Designing a nanobody against a bacterial DUF721 domain-containing protein

The target is a bacterial DUF721 domain-containing protein: MLAWPLACGHAVSKRTRAVDFAQGILRVEVPDAGWRTELQVLAPRYLAVMNRYTSESVKRIEFVTRPEQVQR

The starting nanobody, numbered sequentially rather than by an antibody scheme: QVQLVESGGGLVQSGDSLRLSCTASGRTISGYAMGWYRQAPGKRRELVADISSLGGTNYADSVKGRFTISRDNTKDTVYLQMNSLKPEDTAVYYCNARNFERDLEYWGKGTQVTVSS

Predicted complex (target, then binder):
Amino acid sequence: MLAWPLACGHAVSKRTRAVDFAQGILRVEVPDAGWRTELQVLAPRYLAVMNRYTSESVKRIEFVTRPEQVQR
Amino acid sequence: QVQLVESGGGLVQSGDSLRLSCTASGRTISGYAMGWYRQAPGKRRELVADISSLGGTNYADSVKGRFTISRDNTKDTVYLQMNSLKPEDTAVYYCNARNFERDLEYWGKGTQVTVSS
């Protein structure tokens, strides 16, 4: 989970959050479906960075949109 | 700096088809995720369809099977083919371009689509 900001960079890390890591699967919460669609395309690069510079072994990234938002 | 110009909106009848275009100038759309959003009076702007920088698509449930998003990077243009239009599709439609890693986002001015019964 700590490797995610290193891989995705400042702009992406400000809008996303690593929420779970189990069995090699990193789950990252994103604001909407547009974020999910584009980050899925970029995921191979993020995986390579995370696994190159950390001791954590990440097999894949699952991007999830927030299921509900309460807007105030 | 990217400037987005929508075209193809108008007044049509229920069941008609309409094709929206959004052409970018100032920069190529290569590397940008592109999207169509719509906003009806008194409602929030909602995603209609988006297409990733490499062509992956996503649609709102309300338009699946009726609308198709596509892109032509050689013309810096994104399209929305809208078939089987319904009165509930009436809205201002906005083109959006985003580069998430560079924190860049651009919006078009919108084009009105009105579907009468």

All structures and binding outcomes here are computed predictions, not experimental measurements.

1. The first mutant carries Ser53His in the binder's CDR2 loop, and predicted binding is improved. Serine hydrogen-bonds to target Glu38 through both backbone and side chain. Histidine keeps these bonds and also packs against the glutamate. Nearby, binder Ser52 now touches that residue, and binder Asp50 gains a hydrogen bond to target Thr37, suggesting a better-seated loop. This mutant becomes the incumbent, the best design so far and the basis for the next swap.

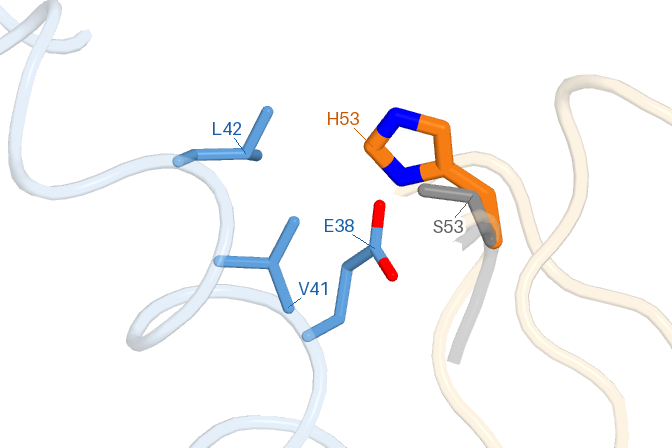
Ser53His beside target Glu38, Val41 and Leu42, with the old side chain in gray, the new one in orange and target residues in blue. Dashes in these pictures mark polar contacts in a single prediction; the text counts only contacts that most of the models share.

2. Phe100Leu, in CDR3, leaves predicted binding about the same. Phenylalanine lies against target Gly34, Trp35, Glu38 and Leu39, and leucine trades Gly34 for Val12. The binder shifts, making new contacts with target Asp32 and Glu68 while its Asp50 lets go of target Thr37. Gains and losses may cancel, and Phe100 stays.

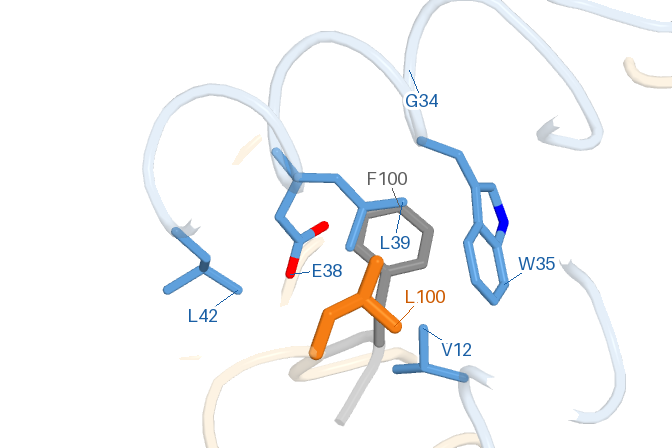
Phe100Leu among target Val12, Gly34, Trp35, Glu38 and Leu39.

3. Phe100Tyr is expected to enhance affinity. The ring loses target Leu39 but still rests on Gly34, Trp35 and Glu38, and tyrosine adds a hydrogen bond to the Gly34 backbone. Adding a polar anchor to an aromatic ring plausibly explains the gain, even though binder Arg98 loses a salt bridge to target Asp32 and approaches the like-charged target Arg15. Tyr100 is carried forward.

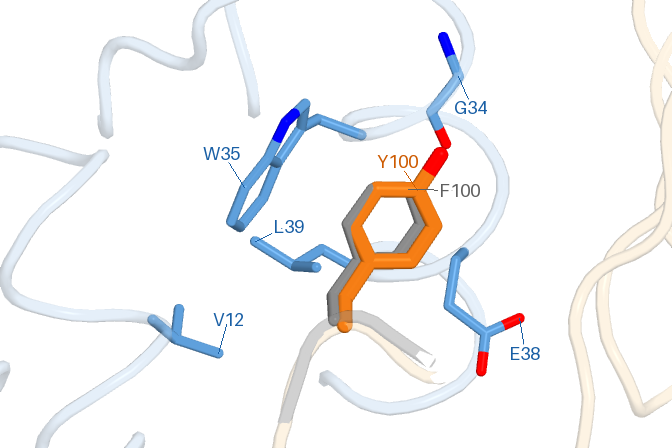
Phe100Tyr with target Gly34, Trp35, Glu38 and Leu39.

4. With Ser52Leu in CDR2, predicted binding is sharply reduced. The small serine fits against target Thr37, Glu38 and Val41, whereas the leucine mutant cannot be placed reliably on the target. Crowding is a reasonable guess, but there are no dependable new contacts to check. The incumbent stands.

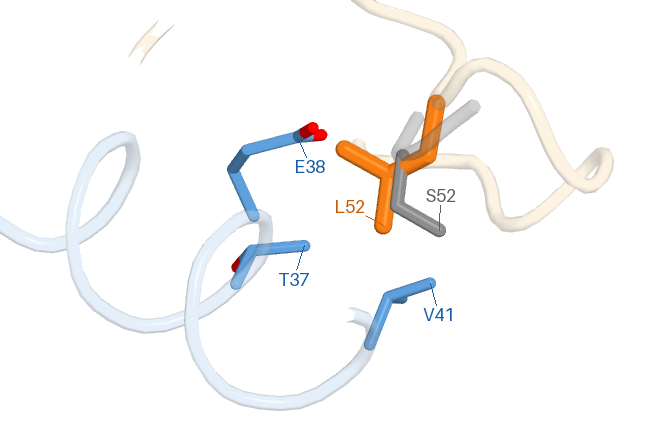
Ser52Leu facing target Thr37, Glu38 and Val41.

5. Ser52Thr is expected to reduce affinity greatly. Threonine touches the same target residues as serine, but binder Ala33 loses target Glu38, and binder Asp50 loses target Thr37. The site may be so tight that even an added methyl group displaces neighbouring residues. Ser52 is retained.

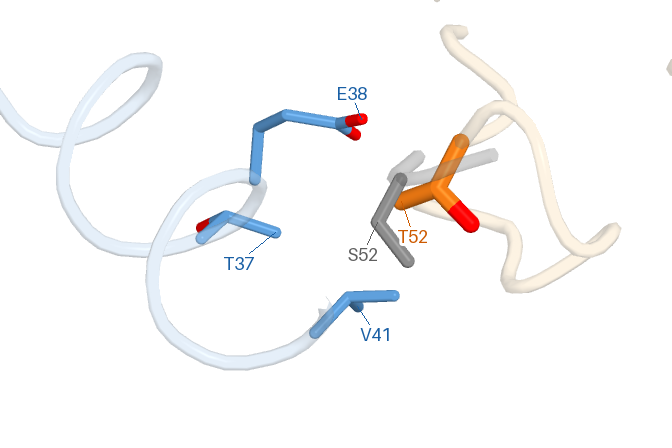
Ser52Thr beside target Thr37, Glu38 and Val41.

6. Glu101Phe, in CDR3, reduces predicted binding by a wide margin. Glutamate forms a salt bridge with target Arg45, hydrogen-bonds to Tyr46, and packs against Val12, Leu42 and Tyr46. Phenylalanine can make neither polar interaction, which may be why no trustworthy bound arrangement emerges. The swap is dropped.

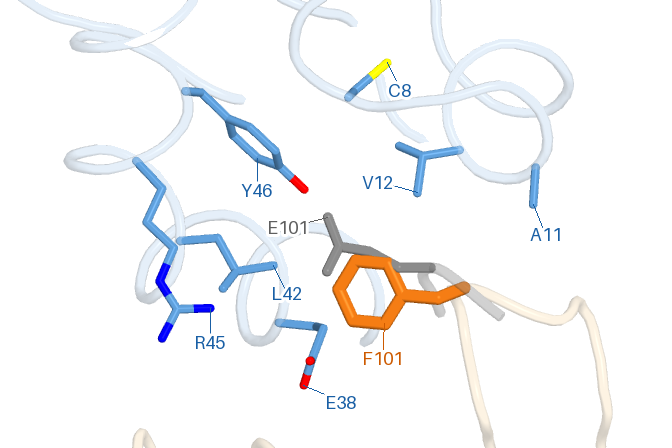
Glu101Phe with target Val12, Leu42, Arg45 and Tyr46.

7. Gly56Gln, in CDR2, improves predicted binding. Glycine, with no side chain, only grazes target Thr37, while glutamine reaches target Val41. Its methylene groups probably help cover that hydrophobic side chain, and its amide can tolerate exposure to water. Gln56 joins His53 and Tyr100 in the incumbent.

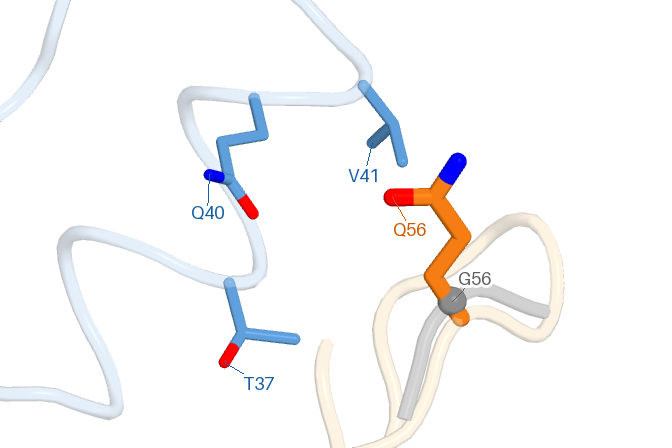
Gly56Gln near target Thr37, Gln40 and Val41.

8. His53Ser restores the starting residue, and predicted binding is strongly reduced. The hydrogen bonds to target Glu38 survive, but histidine's packing against Glu38 and Leu42 disappears, and binder Asp50 and Ser52 both lose target Thr37. As in the first mutant, the ring appears to supply a fit that hydrogen bonds alone do not. His53 stays.

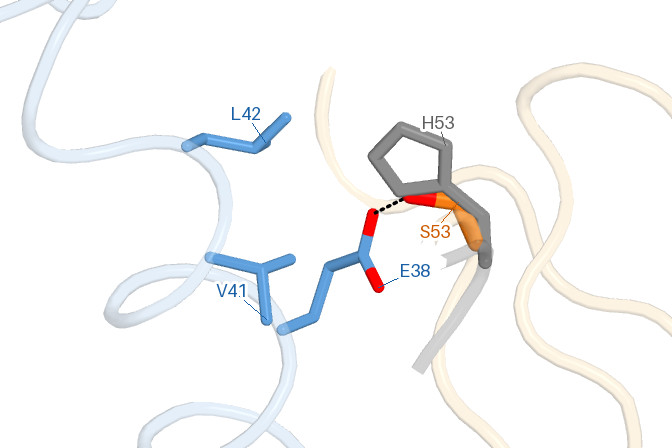
His53Ser next to target Glu38, Val41 and Leu42.

9. After Asp50Asn in CDR2, predicted binding is essentially unchanged. Aspartate hydrogen-bonds to target Thr37, whereas asparagine merely brushes target Ala33, Gly34 and Thr37. Binder Gln56 picks up contact with Thr37, and binder Tyr100 loses a hydrogen bond to the backbone of target Trp35. The charge and hydrogen bond at position 50 thus seem dispensable. The incumbent is kept.

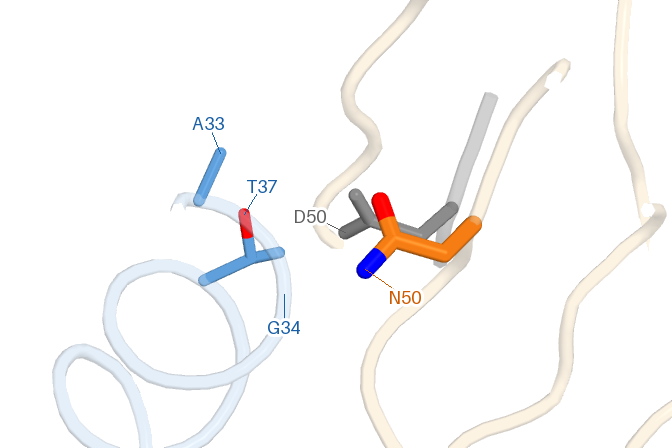
Asp50Asn with target Ala33, Gly34 and Thr37.

10. Asn58Phe, in CDR2, is expected to leave affinity much as it is. Asparagine contacts target Thr37, and the phenyl ring settles on target Ala33 instead. Binder Asp50 loses its bond to Thr37, while binder Arg98 is no longer close to target Arg15. These changes may offset one another, and the swap is not adopted.

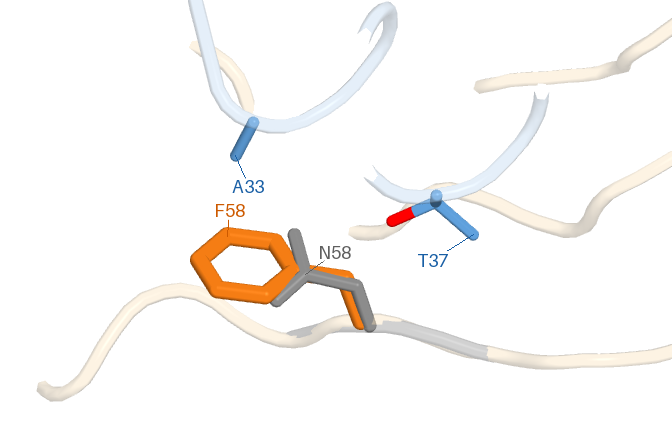
Asn58Phe beside target Ala33 and Thr37.

11. Glu105Asp, in CDR3, makes no appreciable difference to predicted binding. Neither residue contacts the target consistently, so shortening the side chain while keeping its charge probably has little to act on. The incumbent keeps Glu105.

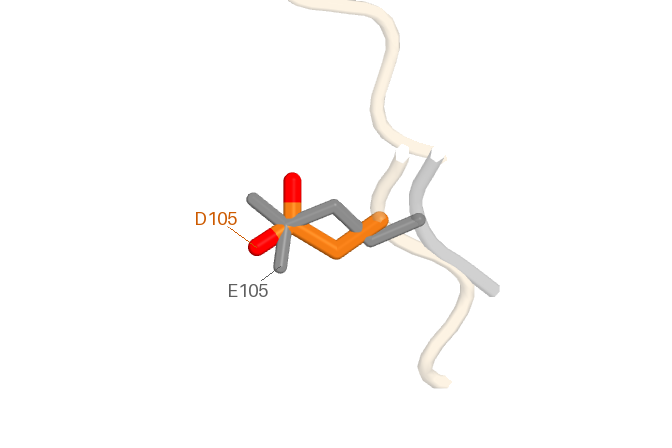
Glu105Asp, with no target residue near enough to draw.

12. Glu101Phe is now made on the incumbent carrying Gln56, and it is expected to reduce affinity severely. Glutamate's links to target Arg45 and Tyr46 are removed, and the binder again has no reliable placement. The added CDR2 contact apparently cannot compensate, and Glu101 remains.

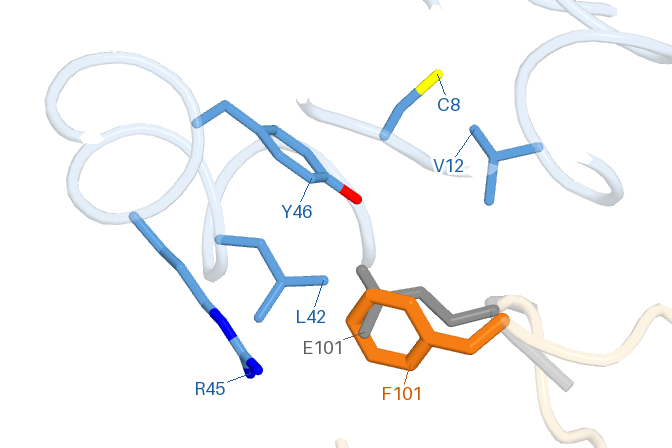
Glu101Phe among target Cys8, Val12, Leu42, Arg45 and Tyr46.

13. With Thr28Ser in CDR1, predicted binding holds about level. Neither threonine nor serine has a lasting contact with the target, so the deleted methyl group probably contributes little there. The incumbent is unchanged.

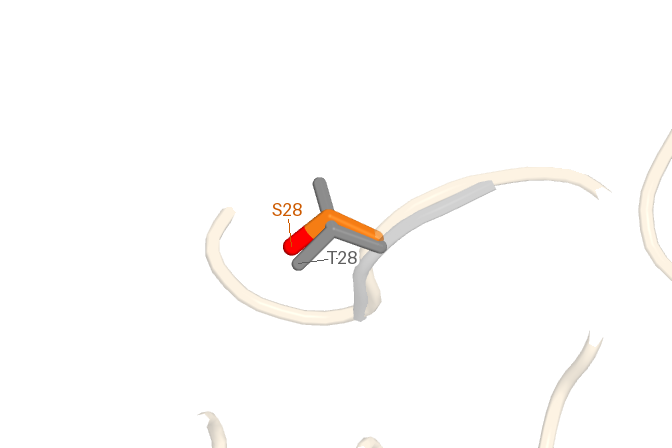
Thr28Ser, with no target residue within drawing range.

14. Asp50Phe and Asn58Tyr, made together in CDR2, are expected to enhance affinity. Phe50 gives up aspartate's hydrogen bond to target Thr37 but lies across Gly34, Thr37 and Glu38. Position 58 exchanges target Thr37 for target Ala33. Binder Gln56 gains Thr37, while binder Tyr100 loses its packing on target Gly34 and its bonds to the Gly34 and Trp35 backbones. Small residues on this target helix plausibly leave room for flat rings. Neither swap is tested alone, so the credit belongs to the pair, and both enter the incumbent.

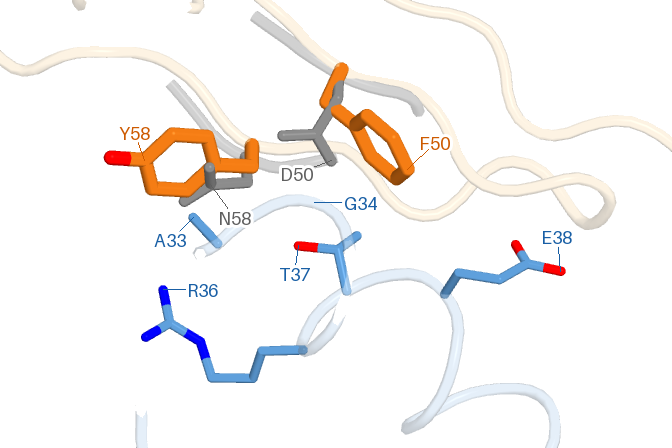
Asp50Phe and Asn58Tyr along target Ala33, Gly34, Thr37 and Glu38.

15. Glu101Phe, made alongside Phe50 and Tyr58, greatly reduces predicted binding. This time the ring has a defined place against target Val12, Glu38, Leu39 and Leu42. However, the salt bridge to target Arg45 and hydrogen bond to Tyr46 are gone, and binder Ser52 loses target Val41. Hydrophobic packing seems a poor substitute for the carboxylate's interactions, and the incumbent stands.

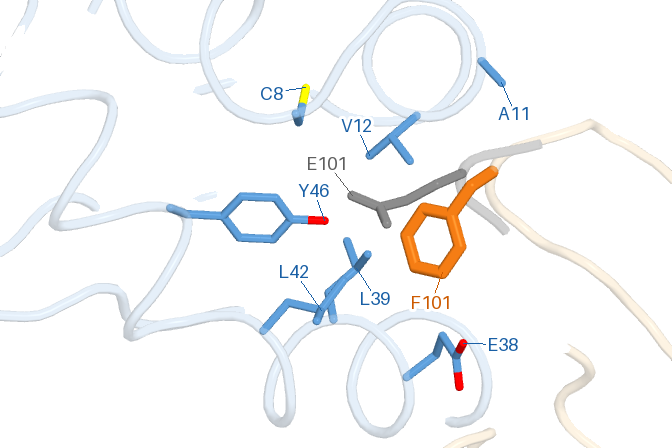
Glu101Phe with target Val12, Glu38, Leu39, Leu42 and Tyr46.

16. Ser52Ile is expected to reduce affinity drastically. Serine nestles against target Thr37, Glu38 and Val41, but with isoleucine no credible complex is modelled. Leucine, threonine and isoleucine are all larger than serine, and threonine keeps a hydroxyl, so limited space is the likeliest shared explanation. Ser52 stays.

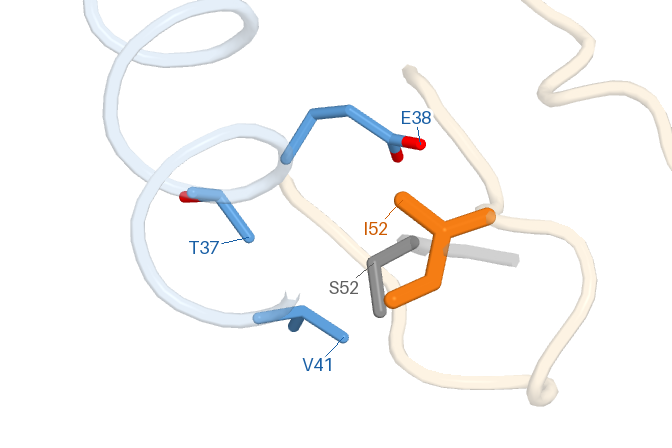
Ser52Ile facing target Thr37, Glu38 and Val41.

The best design overall is mutant 14, which carries Asp50Phe, Ser53His, Gly56Gln, Asn58Tyr and Phe100Tyr. Its predicted binding is greatly improved over the start, and its interface is modelled with confidence.

Its sequence is: QVQLVESGGGLVQSGDSLRLSCTASGRTISGYAMGWYRQAPGKRRELVAFISHLGQTYYADSVKGRFTISRDNTKDTVYLQMNSLKPEDTAVYYCNARNYERDLEYWGKGTQVTVSS

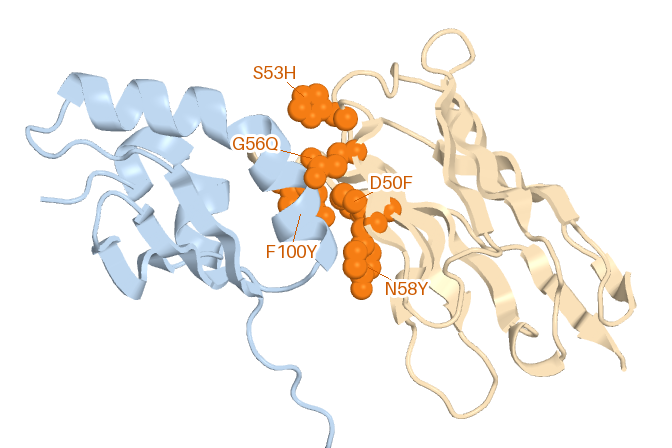
The final complex, with the target in pale blue, the binder in pale orange and side chains that differ from the start as orange spheres.

The predictions favor a binder that covers the target helix from Ala33 to Leu42 with CDR2 and CDR3. In CDR2, they favor a small serine at 52 and a histidine at 53 that both bonds to and packs against target Glu38. Binder Leu54 and Gln56 cover target Val41, and Gln56 also hydrogen-bonds to target Gln40 in the final model. Phenylalanine at 50 and tyrosine at 58 are favored as a pair.

In CDR3, the predictions prefer tyrosine at 100, against target Trp35 and Glu38, and glutamate at 101, paired with target Arg45 and Tyr46. Binder Asp103 adds a salt bridge to target Lys14, though no swap tests its value. The changes to avoid are a bulkier side chain at 52, a return to serine at 53, and a hydrophobic ring in place of the carboxylate at 101.